# Fitting a nanobody to an acidic face of Immunity protein 22

An acidic protein surface is hard to cover. Its carboxylates and exposed backbone groups are comfortable in water, so a binder must replace the hydrogen bonds it displaces while finding nonpolar surface to rest against. This site on Immunity protein 22, from Bacillaceae, poses that problem with a mix of acidic loops, strands and helices.

Target sequence: MEQIGYVSLWIGKFSTSEELEKYLLVAYTEDGDAVPSQFEKDFKVDYFDEDFSEAHYANQDMRKLSHLLEGCSYDDVVIPNFVEKYREYLPDGFNSMILIYDFQHNKKSDNEIKGVKYLGSIRYE

Starting binder, a 122-residue nanobody (VHH): QVQLQESGGGSVQAGGSLKLSCAASGRTVRLKAIGWFRQAPGQDREFVATILWFGGAKYADSVKGRFTISRDNAKNTGYLQMNSLKPEDTAVYYCAANPLGVPRYEADYDYWGQGTQVTVSS

Co-folded model of the target and the binder:
Amino acid sequence: MEQIGYVSLWIGKFSTSEELEKYLLVAYTEDGDAVPSQFEKDFKVDYFDEDFSEAHYANQDMRKLSHLLEGCSYDDVVIPNFVEKYREYLPDGFNSMILIYDFQHNKKSDNEIKGVKYLGSIRYE
Amino acid sequence: QVQLQESGGGSVQAGGSLKLSCAASGRTVRLKAIGWFRQAPGQDREFVATILWFGGAKYADSVKGRFTISRDNAKNTGYLQMNSLKPEDTAVYYCAANPLGVPRYEADYDYWGQGTQVTVSS
């Protein structure tokens, strides 16, 4: 759901940056209708504005959330707010992140779906 | 698939200005982050600037305050405004793009242009 000033975070396990790109890909029909990405299907994201998303694939497992998030938009606020609210150290095997800005995801699930897990939302503005 | 084409290079005297453009064409891939790199003769290619989809920008220390990166997402085009140019800015300038949105290293940029020469004479 659109929520100005919030950013939502997923962490993920991918073998290549191309796998992450494909996971996030929104395709279009010949009539111009959007086909939801596998990400949107897995997490039942009703709205996904691709203009408001950022992702990163690290070519190695990442132990620290702050390192996984380095370089994202508003990272001087986003990083400390996520680390303070959740935690610095990631579970084993995570090497990717997906951020959606001006969006608050309301799922409470701890479930990992195909190597991807919703971590939470924080206020960045 | 995605092709990047730089333009706007050329020769200018020190203190002058140039504006580089980077146009993307071909099959549509989301070019979330656009970067500029440069390579002077006998040097390694170095980072100049990057702009994320939201317009957040980061710059190399050597160009801060003189260069401004911008983008027009509707035209799928990036720009590098270069002011107060110095002879040390002489290089081939490369446009590069990352489709995920948060590149950290040169290796994170999947798409590259051919480069455009910028020459700054004293």

Residues are numbered sequentially along each chain, without an antibody numbering scheme. All structures and effects here come from computed models of the interface, not from measurements. Each trial makes one or more replacements in the best design so far, called the parent, and is compared with it.

## CDR3 and the target's helices

Is p.Leu100Trp + p.Arg104Lys a good idea or a bad idea for binding? A good idea: predicted affinity rises, and this variant becomes the parent. In the binder's CDR3, Leu100 lies against target Leu20, Glu21 and Ala55 and shares a backbone hydrogen bond with Ala55. Trp100 gives up Ala55 but reaches Ser17 and adds a hydrogen bond to Glu21, which suits a broad ring carrying an NH donor.

Binder Lys104, like the arginine, rests on target His56 and Glu70 and bonds to the backbone of His67 and Leu68, though no longer to that of Glu70. Elsewhere, some contact with target Glu50, Ser53 and Ser73 is lost. Because the replacements arrive together, neither can take sole credit.

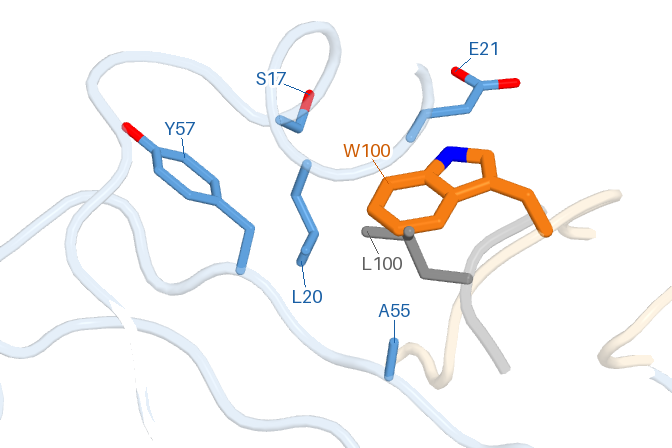
Close-up of p.Leu100Trp, with the old side chain in gray, the new one in orange, and target residues including Ser17, Leu20 and Glu21 in blue. Only one of the repeated predictions is pictured each time, with dashes for its possible hydrogen bonds; the text goes by what most predictions agree on, which may be fewer bonds.

## CDR2 and the loop around target Ser73

Would you expect p.Leu52Phe + p.Lys58Arg to help the binder engage the target? No, it is predicted to hinder engagement severely, and the parent stays. Binder Leu52 sits against target Cys72, while binder Lys58 forms a salt bridge with target Asp75. The variant cannot be placed reliably, so its contacts are unknown. Arginine keeps the charge, which makes crowding a plausible cause, but either replacement could be responsible.

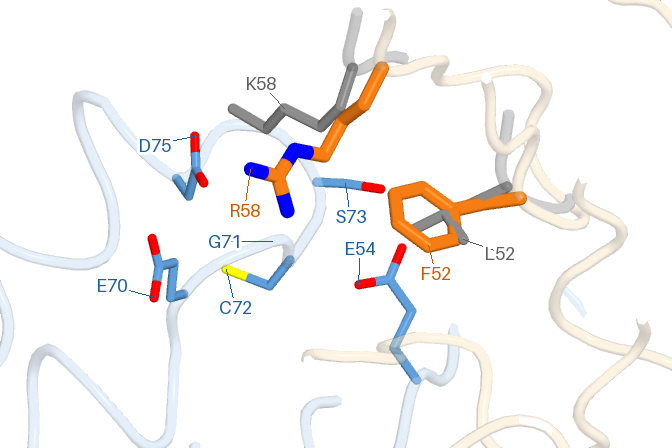
The p.Leu52Phe + p.Lys58Arg replacements near target Cys72, Ser73 and Asp75.

May I ask whether p.Gly56His is bad news for binding? It is neither good nor bad in the prediction, so the parent is kept. Binder Gly56 only grazes target Ser73, whereas histidine settles against it. Binder Trp100 also gains contact with target Ala55, but a salt bridge to target Glu50, a hydrogen bond to Asp51 and packing against Tyr74 disappear. The gains and losses may simply cancel.

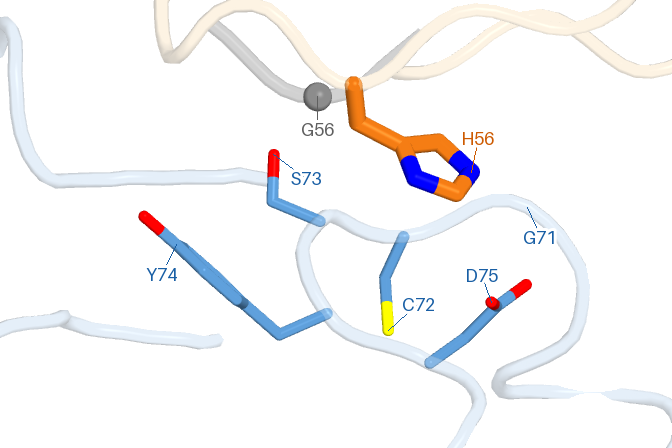
The p.Gly56His replacement beside target Ser73, Tyr74 and Asp75.

Would you call p.Gly55Asn a gain or a loss for binding? Seemingly a loss, as modelled, and it is not carried forward. Binder Gly55 has no lasting contact with the target. Asn55 bonds through its backbone to target Ser73, and both touches and hydrogen-bonds to Tyr74. Meanwhile, binder Trp100 loses its bond to target Glu21, and binder Val102 its packing against target Ala55. The new CDR2 contacts may come at the expense of how CDR3 sits.

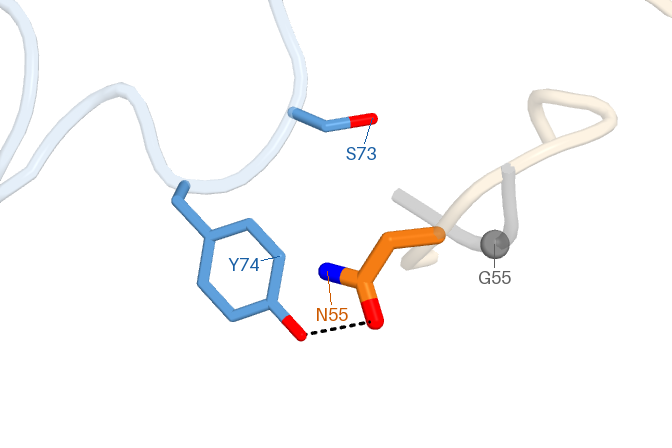
The p.Gly55Asn replacement with target Ser73 and Tyr74.

For binding, is p.Phe54Thr an upgrade or a downgrade? A large predicted downgrade, which leaves the parent in place. Binder Phe54 lies among the target's aromatic Phe52, Tyr74 and Tyr101. Threonine trades that packing for hydrogen bonds to target Glu54, Ser73 and Tyr74. Other binder residues gain packing against target Asp51 and Ser73, while binder Trp53 loses its bond to Asp51. Polar bonds, which must compete with water, probably cannot repay the loss of nonpolar cover.

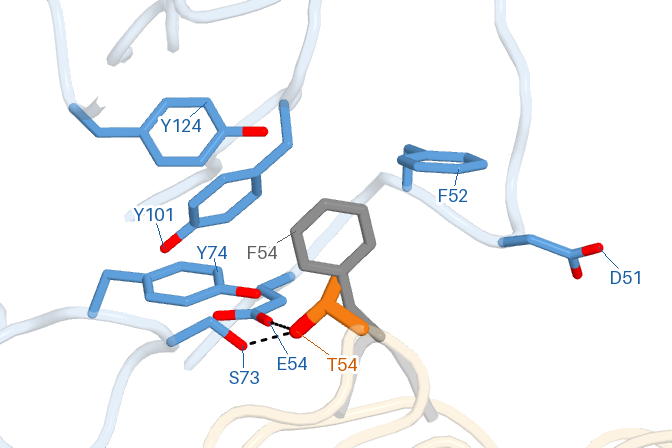
The p.Phe54Thr replacement among target Phe52, Glu54, Ser73, Tyr74 and Tyr101.

Does p.Phe54Leu strengthen binding to the target? Yes, predicted binding strengthens, and this variant becomes the parent. Leucine keeps the phenylalanine's contacts with target Phe52 and Tyr101, and touches Ser73 in place of Tyr74. The gain comes even though binder Arg30 loses its salt bridge to target Glu50. This patch appears to need nonpolar surface but not an aromatic ring, and the smaller, branched side chain may fit more easily.

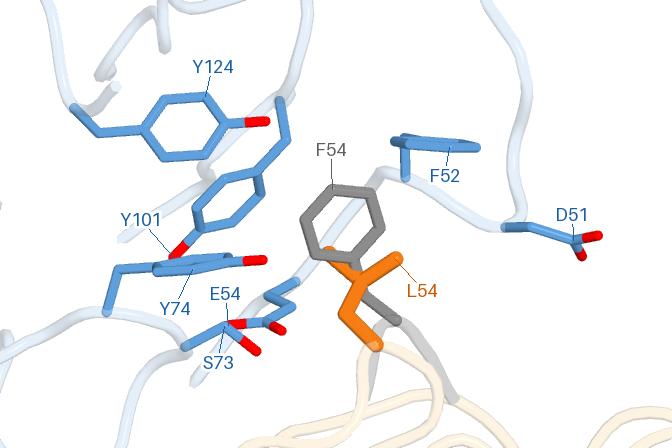
The p.Phe54Leu replacement among target Phe52, Ser73, Tyr74 and Tyr101.

## The acidic loop, its strand and the aromatic patch

What about p.Arg30Gly + p.Val102Thr: good idea or bad? A bad idea, since predicted binding drops sharply, and the parent stays. In this parent, CDR1 residue Arg30 leans on target Asp51 and forms a salt bridge with it, and glycine supplies neither contact. In CDR3, Thr102 keeps valine's packing against target Glu54 and its backbone bonds to Ala55 and His56, and adds a bond to the Ala55 backbone. The lost charge pair is the visible suspect, although burying a hydroxyl could also be costly.

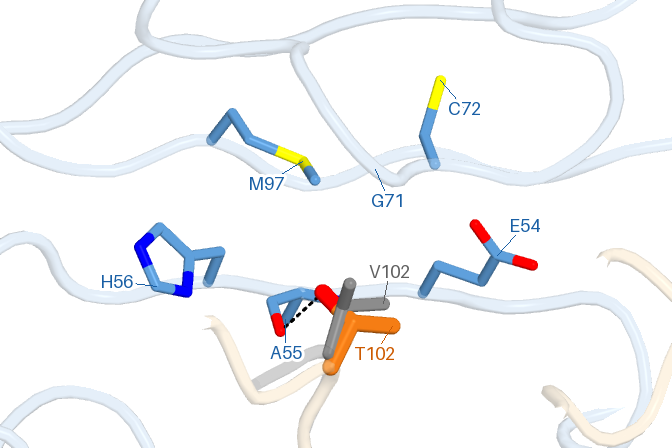
The p.Val102Thr replacement along target Glu54, Ala55 and His56.

Would you expect p.Leu54Lys to help engagement? No, it is expected to hinder it greatly, and leucine is kept. Binder Leu54 covers target Phe52, Ser73 and Tyr101, whereas the lysine variant finds no dependable binding arrangement. A positive charge may look attractive against an acidic target, but here it would probably sit in largely nonpolar surroundings.

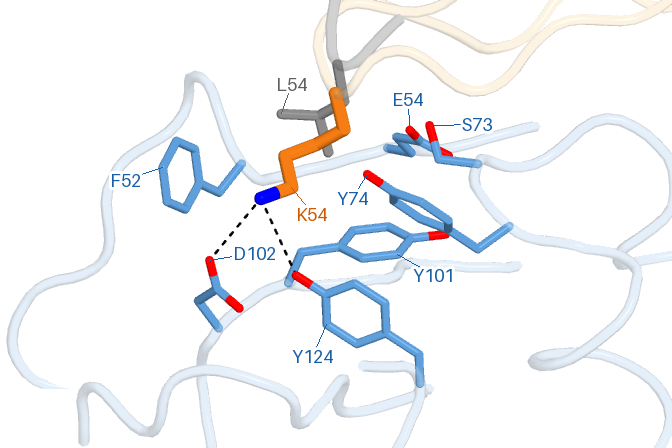
The p.Leu54Lys replacement near target Phe52, Tyr101 and Asp102.

Is p.Lys32His + p.Leu54Thr bad news for binding? Yes, very bad news by prediction, and neither replacement is kept. The parent's Lys32 donates hydrogen bonds to the backbone of target Glu50 and Ser53, and its Leu54 covers the aromatic patch. The variant's placement is too uncertain to read. Threonine at binder position 54 has already fared poorly alone, so this trial says little about histidine.

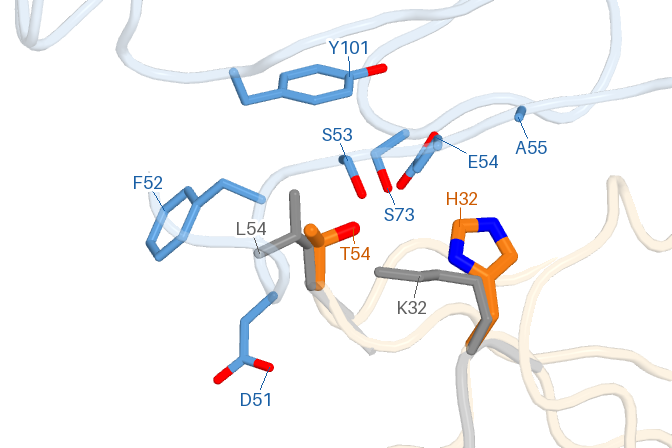
The p.Lys32His + p.Leu54Thr variant laid onto the parent's pose, near target Phe52, Ser53 and Tyr101.

## Charged contacts and the CDR3 footprint

In your view, is p.Lys104Ala a gain or a loss for binding? A large computed loss, so lysine stays. Binder Lys104 stretches along target His56 and Glu70 to hydrogen-bond with the His67 backbone. Alanine only brushes His56, and new packing elsewhere, against target Gly71 and Ser73, does not compensate. The position seems to need reach, a charged donor at the tip, or both.

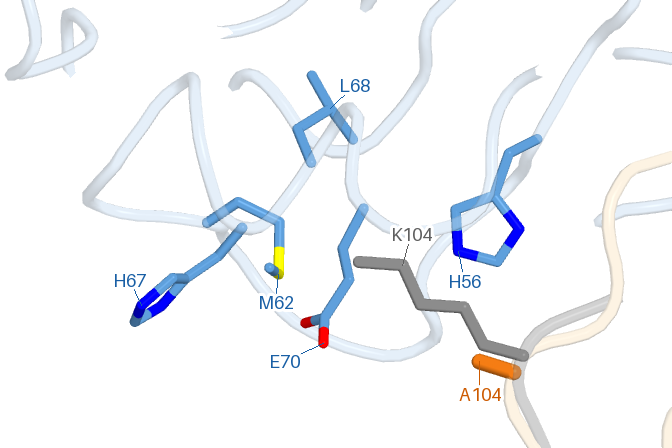
The p.Lys104Ala replacement facing target His56, His67 and Glu70.

Is p.Arg30Asn + p.Lys58Phe an upgrade or a downgrade for binding? A steep downgrade in the model, and the parent is unchanged. Binder Arg30 and Lys58 pair with target Asp51 and Asp75, respectively. Both replacements are neutral, and no trustworthy complex emerges. This is consistent with a need for positive charge opposite these aspartates, though the two effects cannot be separated.

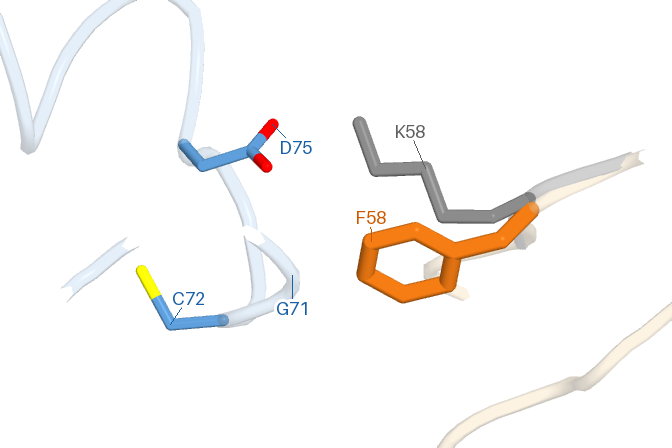
The p.Lys58Phe replacement, with the variant laid onto the parent's pose, near target Gly71, Cys72 and Asp75.

Does p.Trp100Asn + p.Gly101Tyr strengthen binding? No, predicted binding gets much weaker, and the pair is dropped. Binder Asn100 loses the tryptophan's hold on target Ser17, Leu20 and Glu21. Binder Gly101 lightly touches target Ala55, and its tyrosine replacement merely skims Glu21, Leu24 and Glu50.

The whole binder shifts, gaining contacts that include a salt bridge to target Asp49, but losing the bridge to Asp75 and packing against Cys72 and Ser73. A ring added next door evidently does not stand in for the one removed, and losing glycine may also reshape the loop.

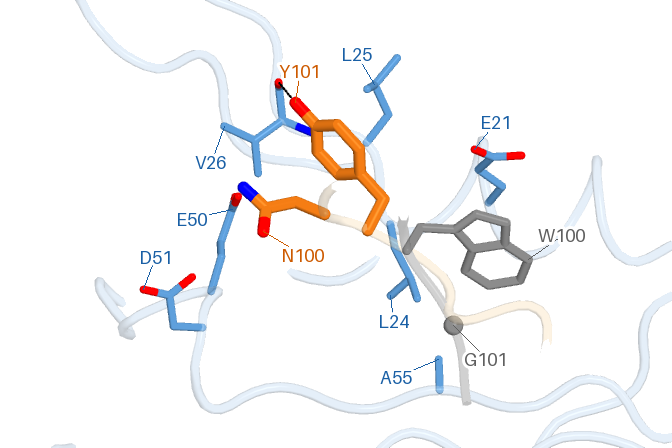
The p.Trp100Asn + p.Gly101Tyr replacements near target Glu21, Leu24, Glu50 and Ala55.

Is p.Lys104Ile a good or a bad idea? A bad one: modelled binding falls a long way, and the parent stays. Isoleucine preserves lysine's packing against target His56 but loses Glu70 and the bond to the His67 backbone. Together with the alanine trial, this suggests that nonpolar bulk cannot replace a long side chain ending in a positive hydrogen-bond donor.

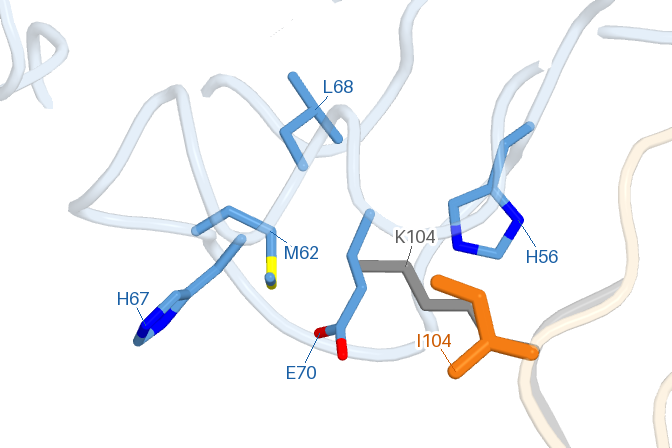
The p.Lys104Ile replacement facing target His56, His67 and Glu70.

## Around target Cys72 and the exposed backbone

Should p.Leu54Trp help the binder engage? No, the prediction is that it hinders engagement badly, so leucine remains. The parent's fit against target Phe52, Ser73 and Tyr101 gives way to a complex that cannot be modelled with confidence. Since leucine and phenylalanine are both accommodated, tryptophan probably exceeds the available space.

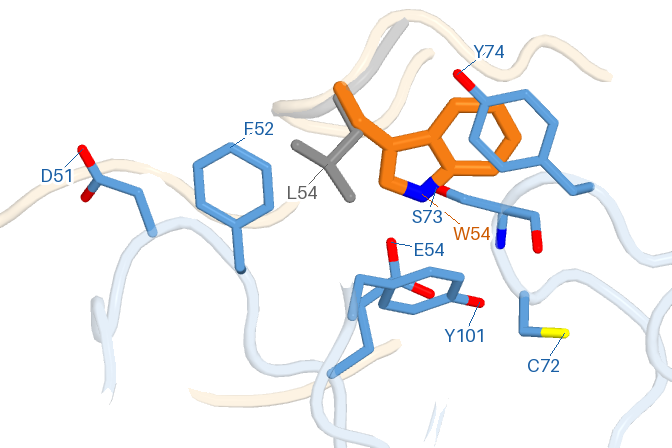
The p.Leu54Trp variant laid onto the parent's pose, among target Phe52, Ser73, Tyr74 and Tyr101.

Might I ask whether p.Leu52Tyr + p.Asp108His is bad news for binding? Yes, predicted binding is far poorer, and the parent is kept. Binder Leu52 rests on target Cys72, while binder Asp108 hardly reaches target His56. The variant has no reliable placement from which to read new contacts. Both trials with an aromatic ring at binder position 52 fare poorly, hinting at limited room, but each includes another replacement.

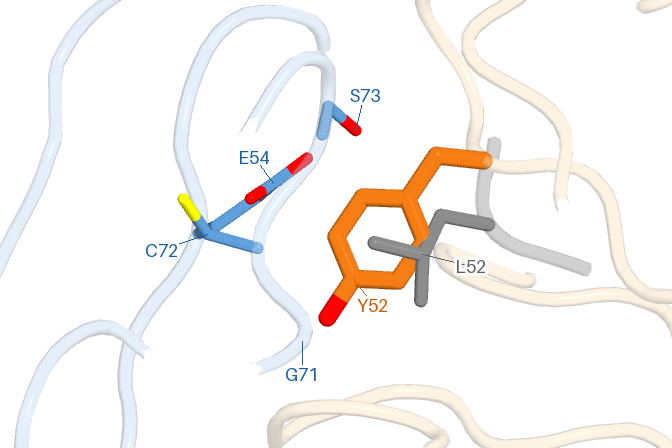
The p.Leu52Tyr replacement beside target Glu54, Cys72 and Ser73.

Would you judge p.Lys32Asn a gain or a loss? A heavy loss in predicted binding, and it is not adopted. Binder Lys32 bonds to the backbone of target Glu50 and Ser53, whereas asparagine makes only glancing contact with Ser53 and Glu54. Binder Arg30 picks up a bond to the Glu50 backbone and CDR3 gains some packing, without rescuing the design. Asparagine can donate hydrogen bonds, but it probably lacks the reach and charge needed here.

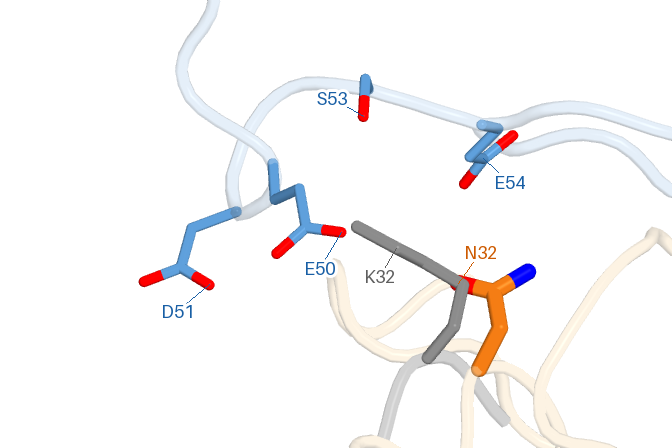
The p.Lys32Asn replacement near target Glu50, Ser53 and Glu54.

For binding, is p.Gly56Arg + p.Lys104Arg an upgrade or a downgrade? Neither: it is a predicted sideways move, and the parent stays. Where glycine scarcely meets target Ser73, binder Arg56 lies against it and adds a salt bridge to target Asp75. Binder Arg104 reproduces lysine's contacts with target His56, Glu70 and His67, suggesting that either basic residue can serve. The contacts do not explain why the extra bridge brings no gain.

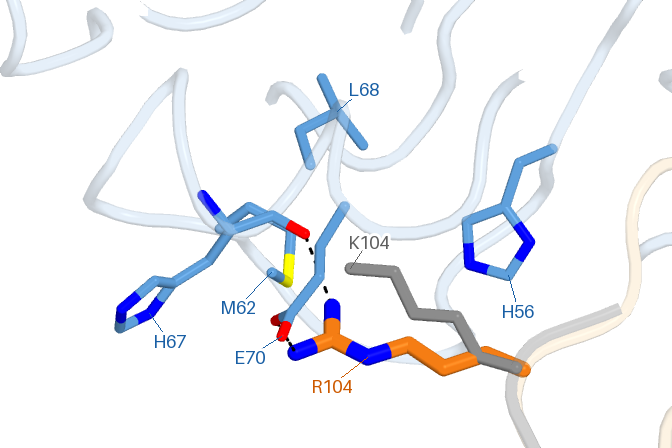
The p.Lys104Arg replacement facing target His56, His67 and Glu70.

## The whole interface

The best design carries p.Phe54Leu + p.Leu100Trp + p.Arg104Lys. Its predicted binding is far better than that of the starting nanobody, and its interface is modelled with confidence.

Final sequence: QVQLQESGGGSVQAGGSLKLSCAASGRTVRLKAIGWFRQAPGQDREFVATILWLGGAKYADSVKGRFTISRDNAKNTGYLQMNSLKPEDTAVYYCAANPWGVPKYEADYDYWGQGTQVTVSS

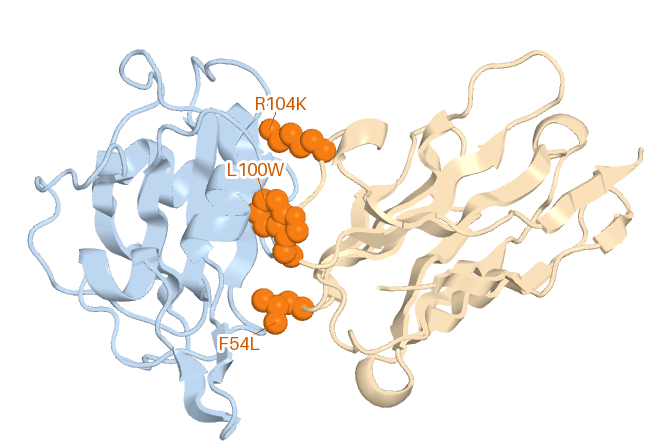
The final complex, with the target in pale blue, the binder in pale orange, and side chains that differ from the start as orange spheres.

The predictions favor a binder that combines well-sized nonpolar contacts with long, positive side chains. Single replacements give the clearest guidance. Binder position 54 prefers a medium-sized nonpolar residue against target Phe52 and Tyr101, with leucine ahead of phenylalanine, and threonine, lysine and tryptophan far behind. Binder positions 32 and 104 favor charged donors long enough to reach the target's backbone: lysine at 32, and lysine or probably arginine at 104.

Paired replacements give more tentative support to the binder's Trp100 against the target helix, its Arg30 and Lys58 opposite the aspartates, and its compact Leu52 against target Cys72. Binder Val102 supplies backbone pairing with the target strand at Ala55.

The predictions argue against shortening or neutralizing the basic residues, crowding the CDR2 leucine positions with large rings, and accepting new polar contacts at the cost of existing packing.